# A nanobody against a helix and loop of peptide deformylase

A tyrosine projects from a helix of peptide deformylase from Rhodobacterales, offering a broad aromatic surface one turn away from a glutamate. That helix and a nearby lysine-bearing loop formed the site for a series of variants of a 118-residue nanobody. Every structure and binding outcome described here was computed, not measured.

Target sequence: MSVLPILKWPDPRLTETCVPIDEVTDDIRTLAADMLETMYAAPGRGLAAPQVGAMVRMFVMDVGWKEGKSDPLICINPMLQEVGEDRVSNDEGCLSIPGVRASVNRPAQVQMVWSSLEGARYVQSFDGFAAACAQHELDHLDGIVTFDHLDAATRAALEADYEAQQ

Starting nanobody: QWQLVESGGGLVQAGGSLRLSCTASGFDGIINFAGWYRQTAGNEREWVAFINRGGSTSYADSVKGRFTISRDNAKNTVYLQMNSLKPEDTAVYYCAALALEISLRFHWGQGTPVTVSS

The two are predicted to dock like this:
Amino acid sequence: MSVLPILKWPDPRLTETCVPIDEVTDDIRTLAADMLETMYAAPGRGLAAPQVGAMVRMFVMDVGWKEGKSDPLICINPMLQEVGEDRVSNDEGCLSIPGVRASVNRPAQVQMVWSSLEGARYVQSFDGFAAACAQHELDHLDGIVTFDHLDAATRAALEADYEAQQ
Amino acid sequence: QWQLVESGGGLVQAGGSLRLSCTASGFDGIINFAGWYRQTAGNEREWVAFINRGGSTSYADSVKGRFTISRDNAKNTVYLQMNSLKPEDTAVYYCAALALEISLRFHWGQGTPVTVSS
């Protein structure tokens, strides 16, 4: 197990669609553990496989660990099953776009389904920050980054700020 | 079961320093992360610092530049050097460890109180 390099915007892999995981191999189990280690080391509350250069449909998430309420998820082939009608804006950061936070409008509640490392099917409803985090990580699997949620003027300003920091 | 045992807490005046220690006993596996949380009465625990098995460190913004985490692998011990202490650093400090090969859950110490007087 190791801490993996996190790809930084504008790496083209951040805009590519990931492929489904057909079989949970030892390589996939190693990747999941490495992604959790990488997320905690960053530090972050979520990490998607393309952010570490693995173009497969997996993300990890632990929204409460900084508050001593660790409850990590390893989500294989995740997808939204239900989407609530209410929307909310949250300030989102991304480990692949360091130093930038953006206000992103999203459904306030979602139901997500996924497979575990052991092959079990899970269904869970998310609200609050967990809903925003889960959707953020799912977006990465479709090559969608935080900038993609912004109007053109806001995106241009934040991309300029990001480039100035580099 | 394995245990994390903290030591080094106590009373110190503002501007002073303390060094906390955390030793793992009864454990022979790989600890991916070890580090410190702190808690004041009536509040949730707050992450302070982590060090991974390779020696890479991370810190909460509130302690950057004042606290330094380190480890001694031969002694299976993690240290938190706390310099330039402020009254708001007063808390119970908890050692925490994560061994991902065994469990996704953090293992916790009993806590060691730190009081910083003005």

Residues are numbered sequentially along each chain, not by an antibody scheme. In the starting model, binder residues Phe33, Leu98 and Phe106 gathered around the target's Tyr40, while binder Asn32 hydrogen-bonded to target Glu37. The nanobody's framework met the target loop from Trp65 to Lys69. Each trial made an edit to the parent, meaning the best design up to that point.

## CDR1 and CDR2 beside the helix and the target's N-terminus

Following the edit of binder Asn32 to Asp, the nanobody was predicted to bind far less tightly, and the parent stayed. In CDR1, the asparagine had rested against target Glu37 and hydrogen-bonded to it. The variant could not be placed reliably on the target, so the explanation is an inference: aspartate has nearly the same shape, but lacks the amide hydrogen-bond donor and would put a negative charge beside the glutamate.

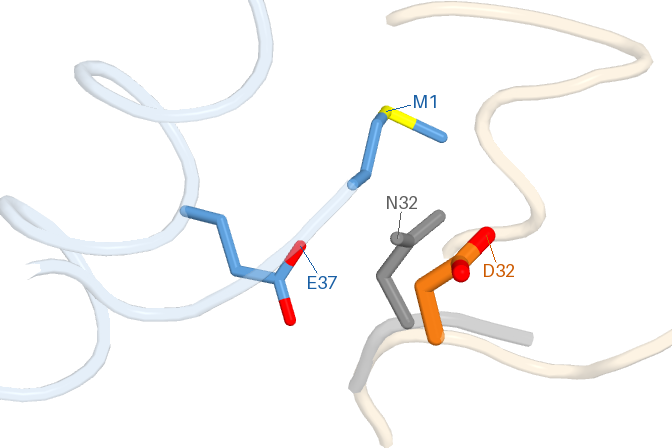
Binder Asn32 (gray) to Asp (orange), with the variant laid onto the parent's pose near target Met1 and Glu37 (blue). In every panel, a dashed line is a polar contact in that particular model; a bond that most other predictions lack is treated as absent in the text.

For the Asn52 to Trp variant, predicted affinity fell steeply, and the edit was dropped. This CDR2 asparagine had only grazed target Val3, yet with tryptophan no dependable complex emerged. A residue with little contact can still have little room around it, and the indole was probably too large.

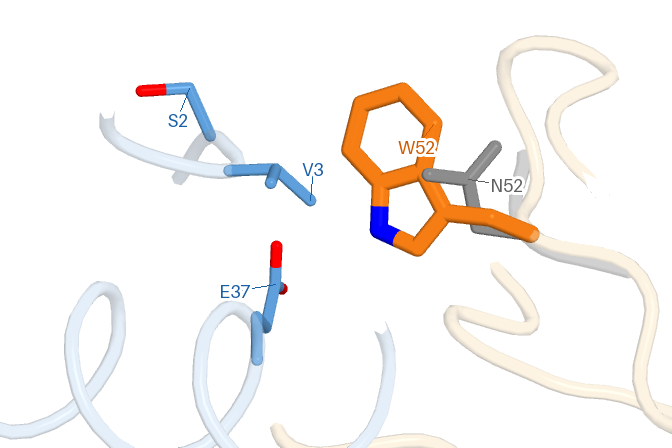
Binder Asn52 to Trp, with target Ser2, Val3 and Glu37.

Changing Ser56 to Asp made the nanobody bind better in the prediction, and this variant became the parent. The CDR2 serine had made no lasting contact with the target, whereas the aspartate brushed target Val3. Elsewhere, binder Leu100 lost its packing against target Glu37. These small shifts do not readily explain the gain.

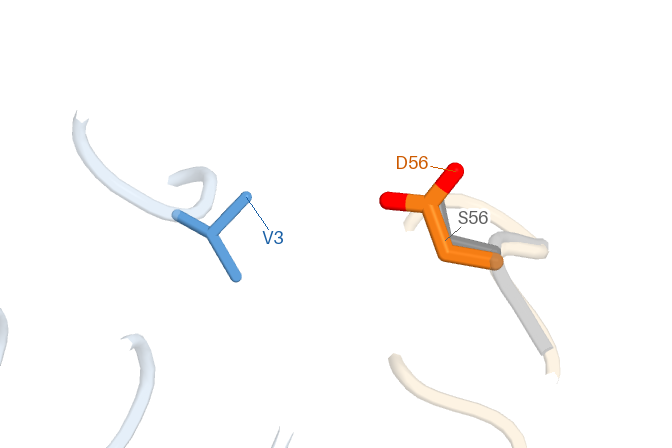
Binder Ser56 to Asp, with target Val3.

## Along the helix and its flanks

For the binder carrying Phe106 to Trp, modelled association was strongly disfavored relative to the parent, which was kept. The CDR3 phenylalanine had lain against target Tyr40 and Ser70, and the variant had no trustworthy placement. Both side chains are aromatic, so the likely difficulty was fitting a larger double ring into a space suited to a single one.

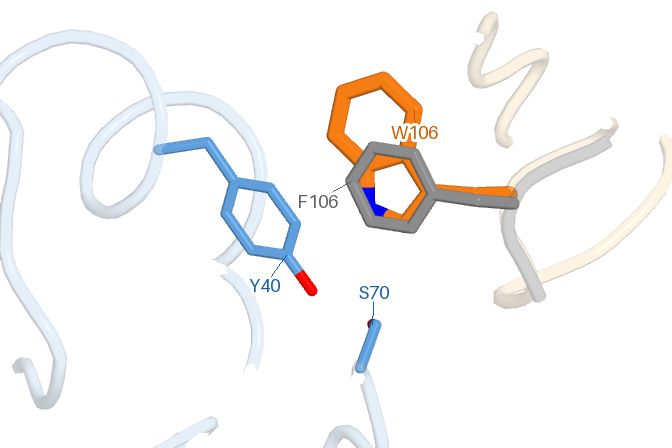
Binder Phe106 to Trp, with target Tyr40 and Ser70.

In terms of predicted binding, Arg53 to Ser left the nanobody about on par with the parent, and the edit was not adopted. In this parent, the CDR2 arginine made only glancing contact with target Met1 and Glu37, and serine still skimmed Glu37. The long, positively charged side chain apparently added little, despite the acid nearby.

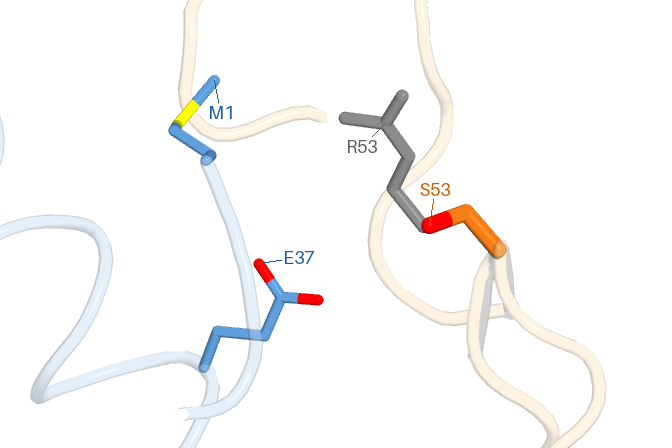
Binder Arg53 to Ser, with target Met1 and Glu37.

After the edit of Leu104 to Gly, the binder was expected to hold the target far less tightly, so leucine stayed. From CDR3 it had nestled against target Pro72 and Ile74, and without it the binding arrangement was uncertain. Glycine both removes a hydrophobic side chain and makes the backbone more flexible, and either effect could have contributed.

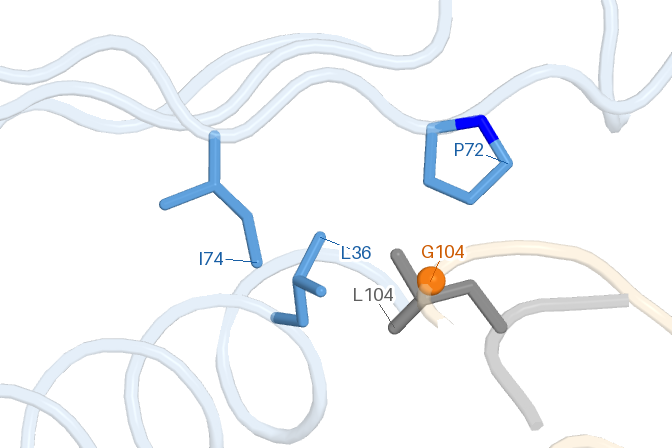
Binder Leu104 to Gly, with target Leu36, Pro72 and Ile74.

For the Leu100 to Tyr variant, computed affinity fell, and the parent was retained. The CDR3 leucine had lightly touched target Ala33 and Leu36. Tyrosine pressed against target Met1, Ala33 and Glu37 and hydrogen-bonded to the Glu37 backbone. The added contacts therefore did not account for the outcome. Perhaps accommodating the ring, or stripping water from its hydroxyl, cost more than they returned.

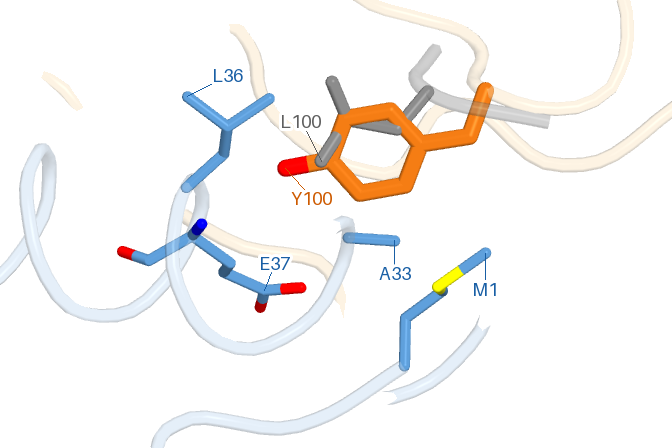
Binder Leu100 to Tyr, with target Met1, Ala33, Leu36 and Glu37.

Changing Leu98 to Tyr made predicted binding much worse, and the edit was set aside. This CDR3 leucine had sat directly against target Tyr40, while the variant yielded no convincing complex. A longer, rigid ring with a polar tip plausibly could not occupy the leucine's space next to the helix.

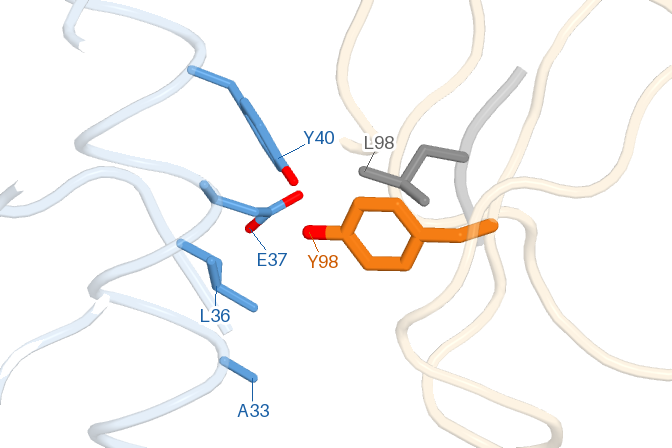
Binder Leu98 to Tyr, with target Ala33, Leu36, Glu37 and Tyr40.

For the binder carrying Phe33 to Ile, predicted association was strongly favored, and it became the new parent, with Asp56 carried along. Isoleucine in this CDR1 position met the same target residues as phenylalanine had: Glu37, Tyr40 and Ala41. Next door, binder Asn32 gained packing against Glu37, a contact also seen in the starting design. The smaller, branched side chain may have let CDR1 settle more comfortably on the helix. Residues can share the same partners and still differ greatly in fit.

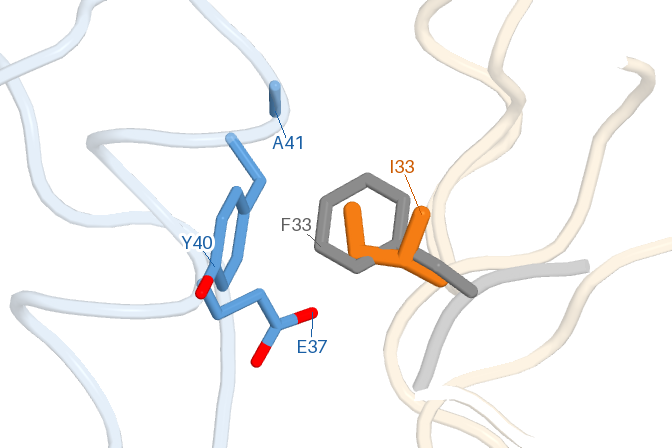
Binder Phe33 to Ile, with target Glu37, Tyr40 and Ala41.

## Around the target's Glu37

In terms of modelled binding, Asn32 to Leu made the nanobody far inferior to the parent, and asparagine was kept. Leucine still leaned on target Glu37 but could not supply the hydrogen bond. Binder Leu104 gained contact with target Leu36, while binder Leu100 lost its packing against target Ala33 and binder Arg105 lost a salt bridge to target Asp71. Since leucine is roughly the size of asparagine, the result suggested that the amide mattered more than filling the space.

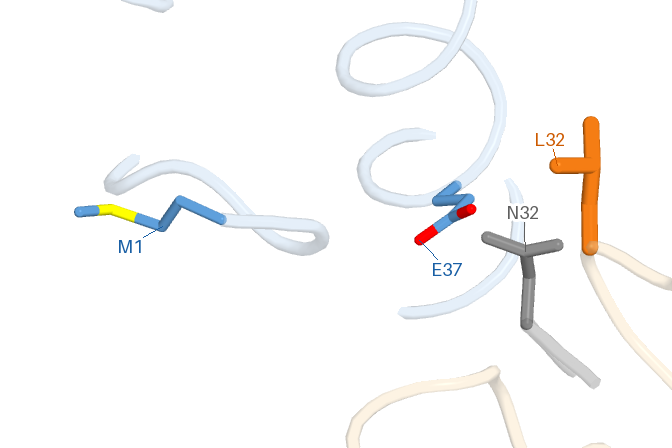
Binder Asn32 to Leu, with target Met1 and Glu37.

Following the edit of Arg53 to Lys, the binder was predicted to bind about as tightly as the parent, which stayed. Here the arginine had hydrogen-bonded to the backbone of target Met1. Lysine instead lay along Met1 and Glu37, forming a salt bridge with the latter. Binder Ser58 gained a hydrogen bond to the backbone of target Tyr40, and the bridge from binder Arg105 to target Asp71 disappeared. Together with the serine variant, this pointed to a tolerant position where charge was not decisive.

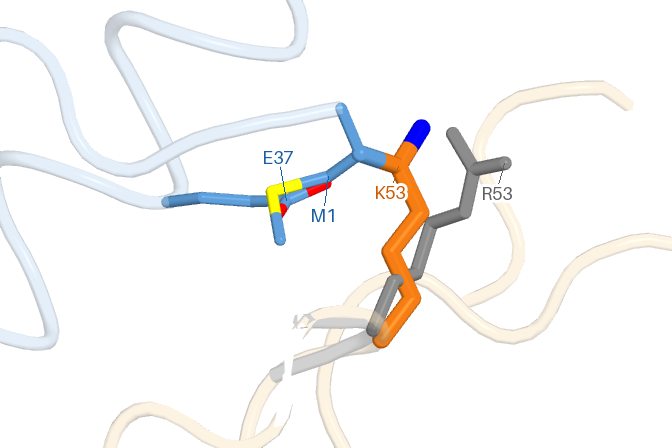
Binder Arg53 to Lys, with the parent laid onto the variant's pose near target Met1 and Glu37.

For the Asn32 to Phe variant, expected affinity dropped sharply, and the parent was unchanged. The asparagine had both touched and hydrogen-bonded to target Glu37, whereas the variant's position on the target could not be established. Acidic, aliphatic and aromatic replacements had now all fared badly. None had a side-chain hydrogen-bond donor, which is the simplest shared explanation, although phenylalanine's bulk may have added to the problem.

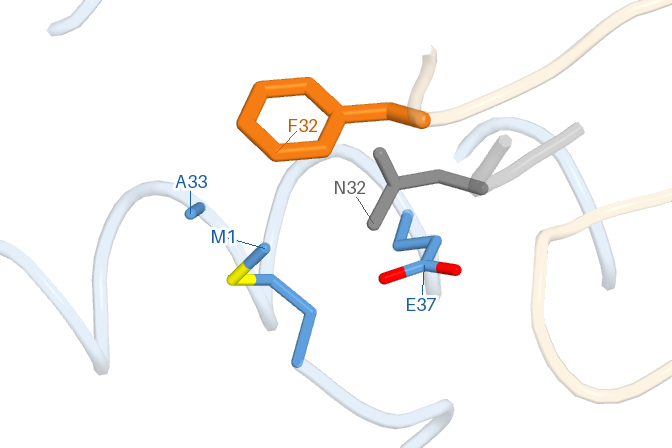
Binder Asn32 to Phe, with target Met1, Ala33 and Glu37.

## CDR2 and the edge of CDR3

Changing Asn52 to Ser improved predicted binding, and the edit joined Ile33 and Asp56 in the parent. By this stage the asparagine was packed against target Val3. Serine made only light contact, spread over target Val3, Glu37 and Ala41, and binder Arg105 lost its salt bridge to target Asp71. Relief of crowding would fit both this gain and the large loss with tryptophan at the same position.

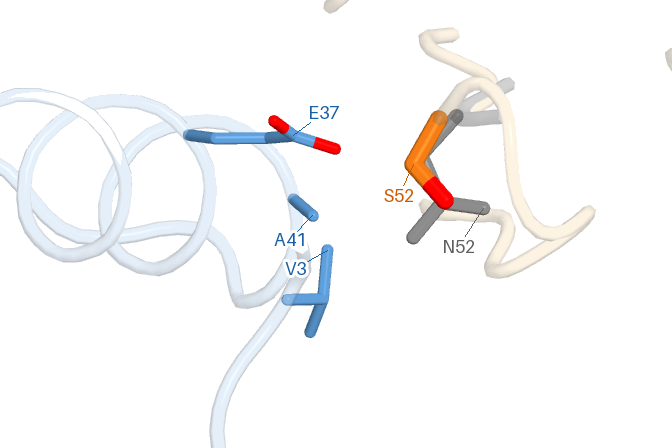
Binder Asn52 to Ser, with target Val3, Glu37 and Ala41.

For the binder carrying Ser58 to Asn, computed association was disfavored, so serine remained. The CDR2 serine had hydrogen-bonded to the backbone of target Ala41 and rested on target Pro43. Asparagine preserved those interactions and added a bond to the backbone of target Ala42, but binder Asp56 lost its packing against target Val3. The longer side chain may have made its new bond at the price of nudging CDR2 out of place.

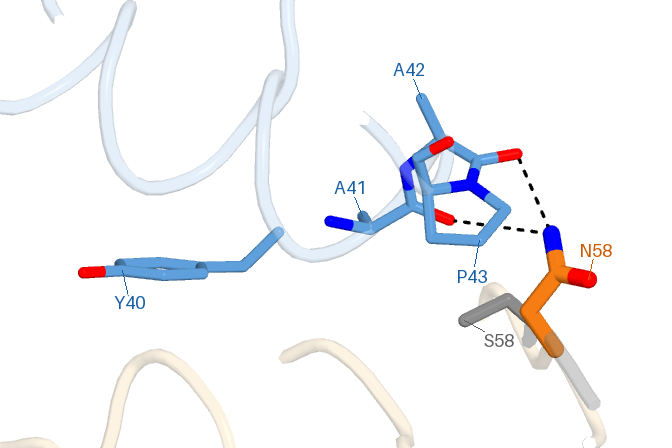
Binder Ser58 to Asn, with target Tyr40, Ala41, Ala42 and Pro43.

In terms of predicted binding, Glu101 to Met left the nanobody roughly level with the parent, and it was not carried forward. Neither side chain at this CDR3 position made persistent contact with the target. That probably explains why exchanging a charge for a hydrophobic group mattered so little.

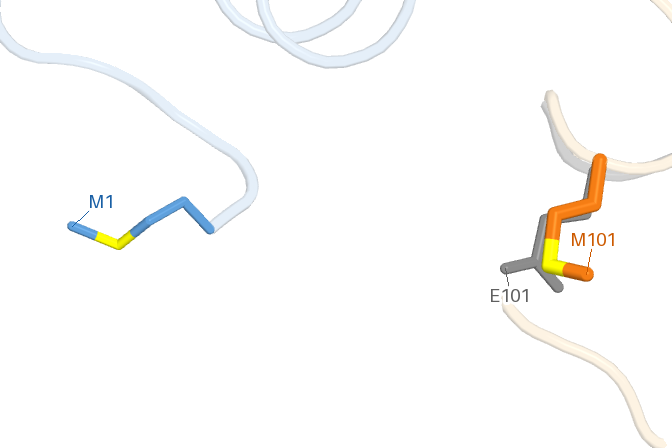
Binder Glu101 to Met, with target Met1.

## The interface as a whole

The best design overall combined Ser56 to Asp, Phe33 to Ile and Asn52 to Ser. It was predicted to bind far better than the starting nanobody, and its interface was modelled with confidence.

Final nanobody: QWQLVESGGGLVQAGGSLRLSCTASGFDGIINIAGWYRQTAGNEREWVAFISRGGDTSYADSVKGRFTISRDNAKNTVYLQMNSLKPEDTAVYYCAALALEISLRFHWGQGTPVTVSS

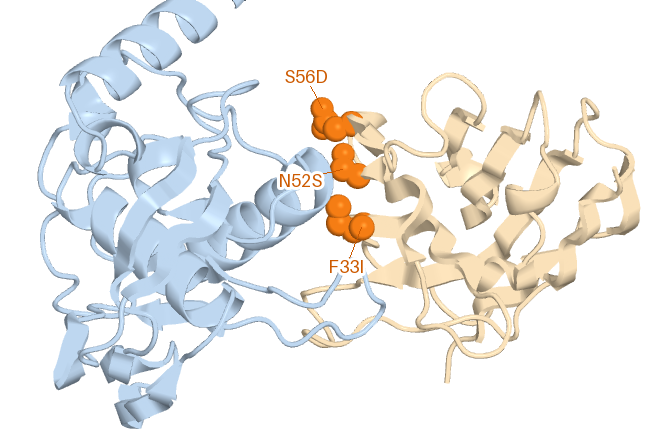
The whole final complex, with the target in pale blue, the binder in pale orange and the edited side chains Ile33, Ser52 and Asp56 as orange spheres.

In this complex the framework engaged the target loop. Binder Tyr37 hydrogen-bonded to the backbone of target Trp65, binder Trp47 shared a backbone hydrogen bond with target Lys66, and binder Glu44 formed a salt bridge with target Lys69. Binder Trp108 lay against target Gly68, while Phe50 of CDR2 touched target Tyr40 and Trp65. None of these binder positions was edited, so their preferences remained untested.

The predictions favored a binder with a compact hydrogen-bond donor, Asn32, facing target Glu37, and well-fitted hydrophobic side chains, Ile33, Leu98 and Phe106, around target Tyr40. They also favored binder Leu104 against target Ile74, leucine at binder position 100, small serines at 52 and 58, and aspartate at 56. Binder positions 53 and 101 tolerated the replacements tried. The changes to avoid, by these predictions, were giving up the amide at 32, removing the side chain at 104, and adding bulk at 52, 58, 98, 100 or 106, even where a larger residue offered an extra hydrogen bond.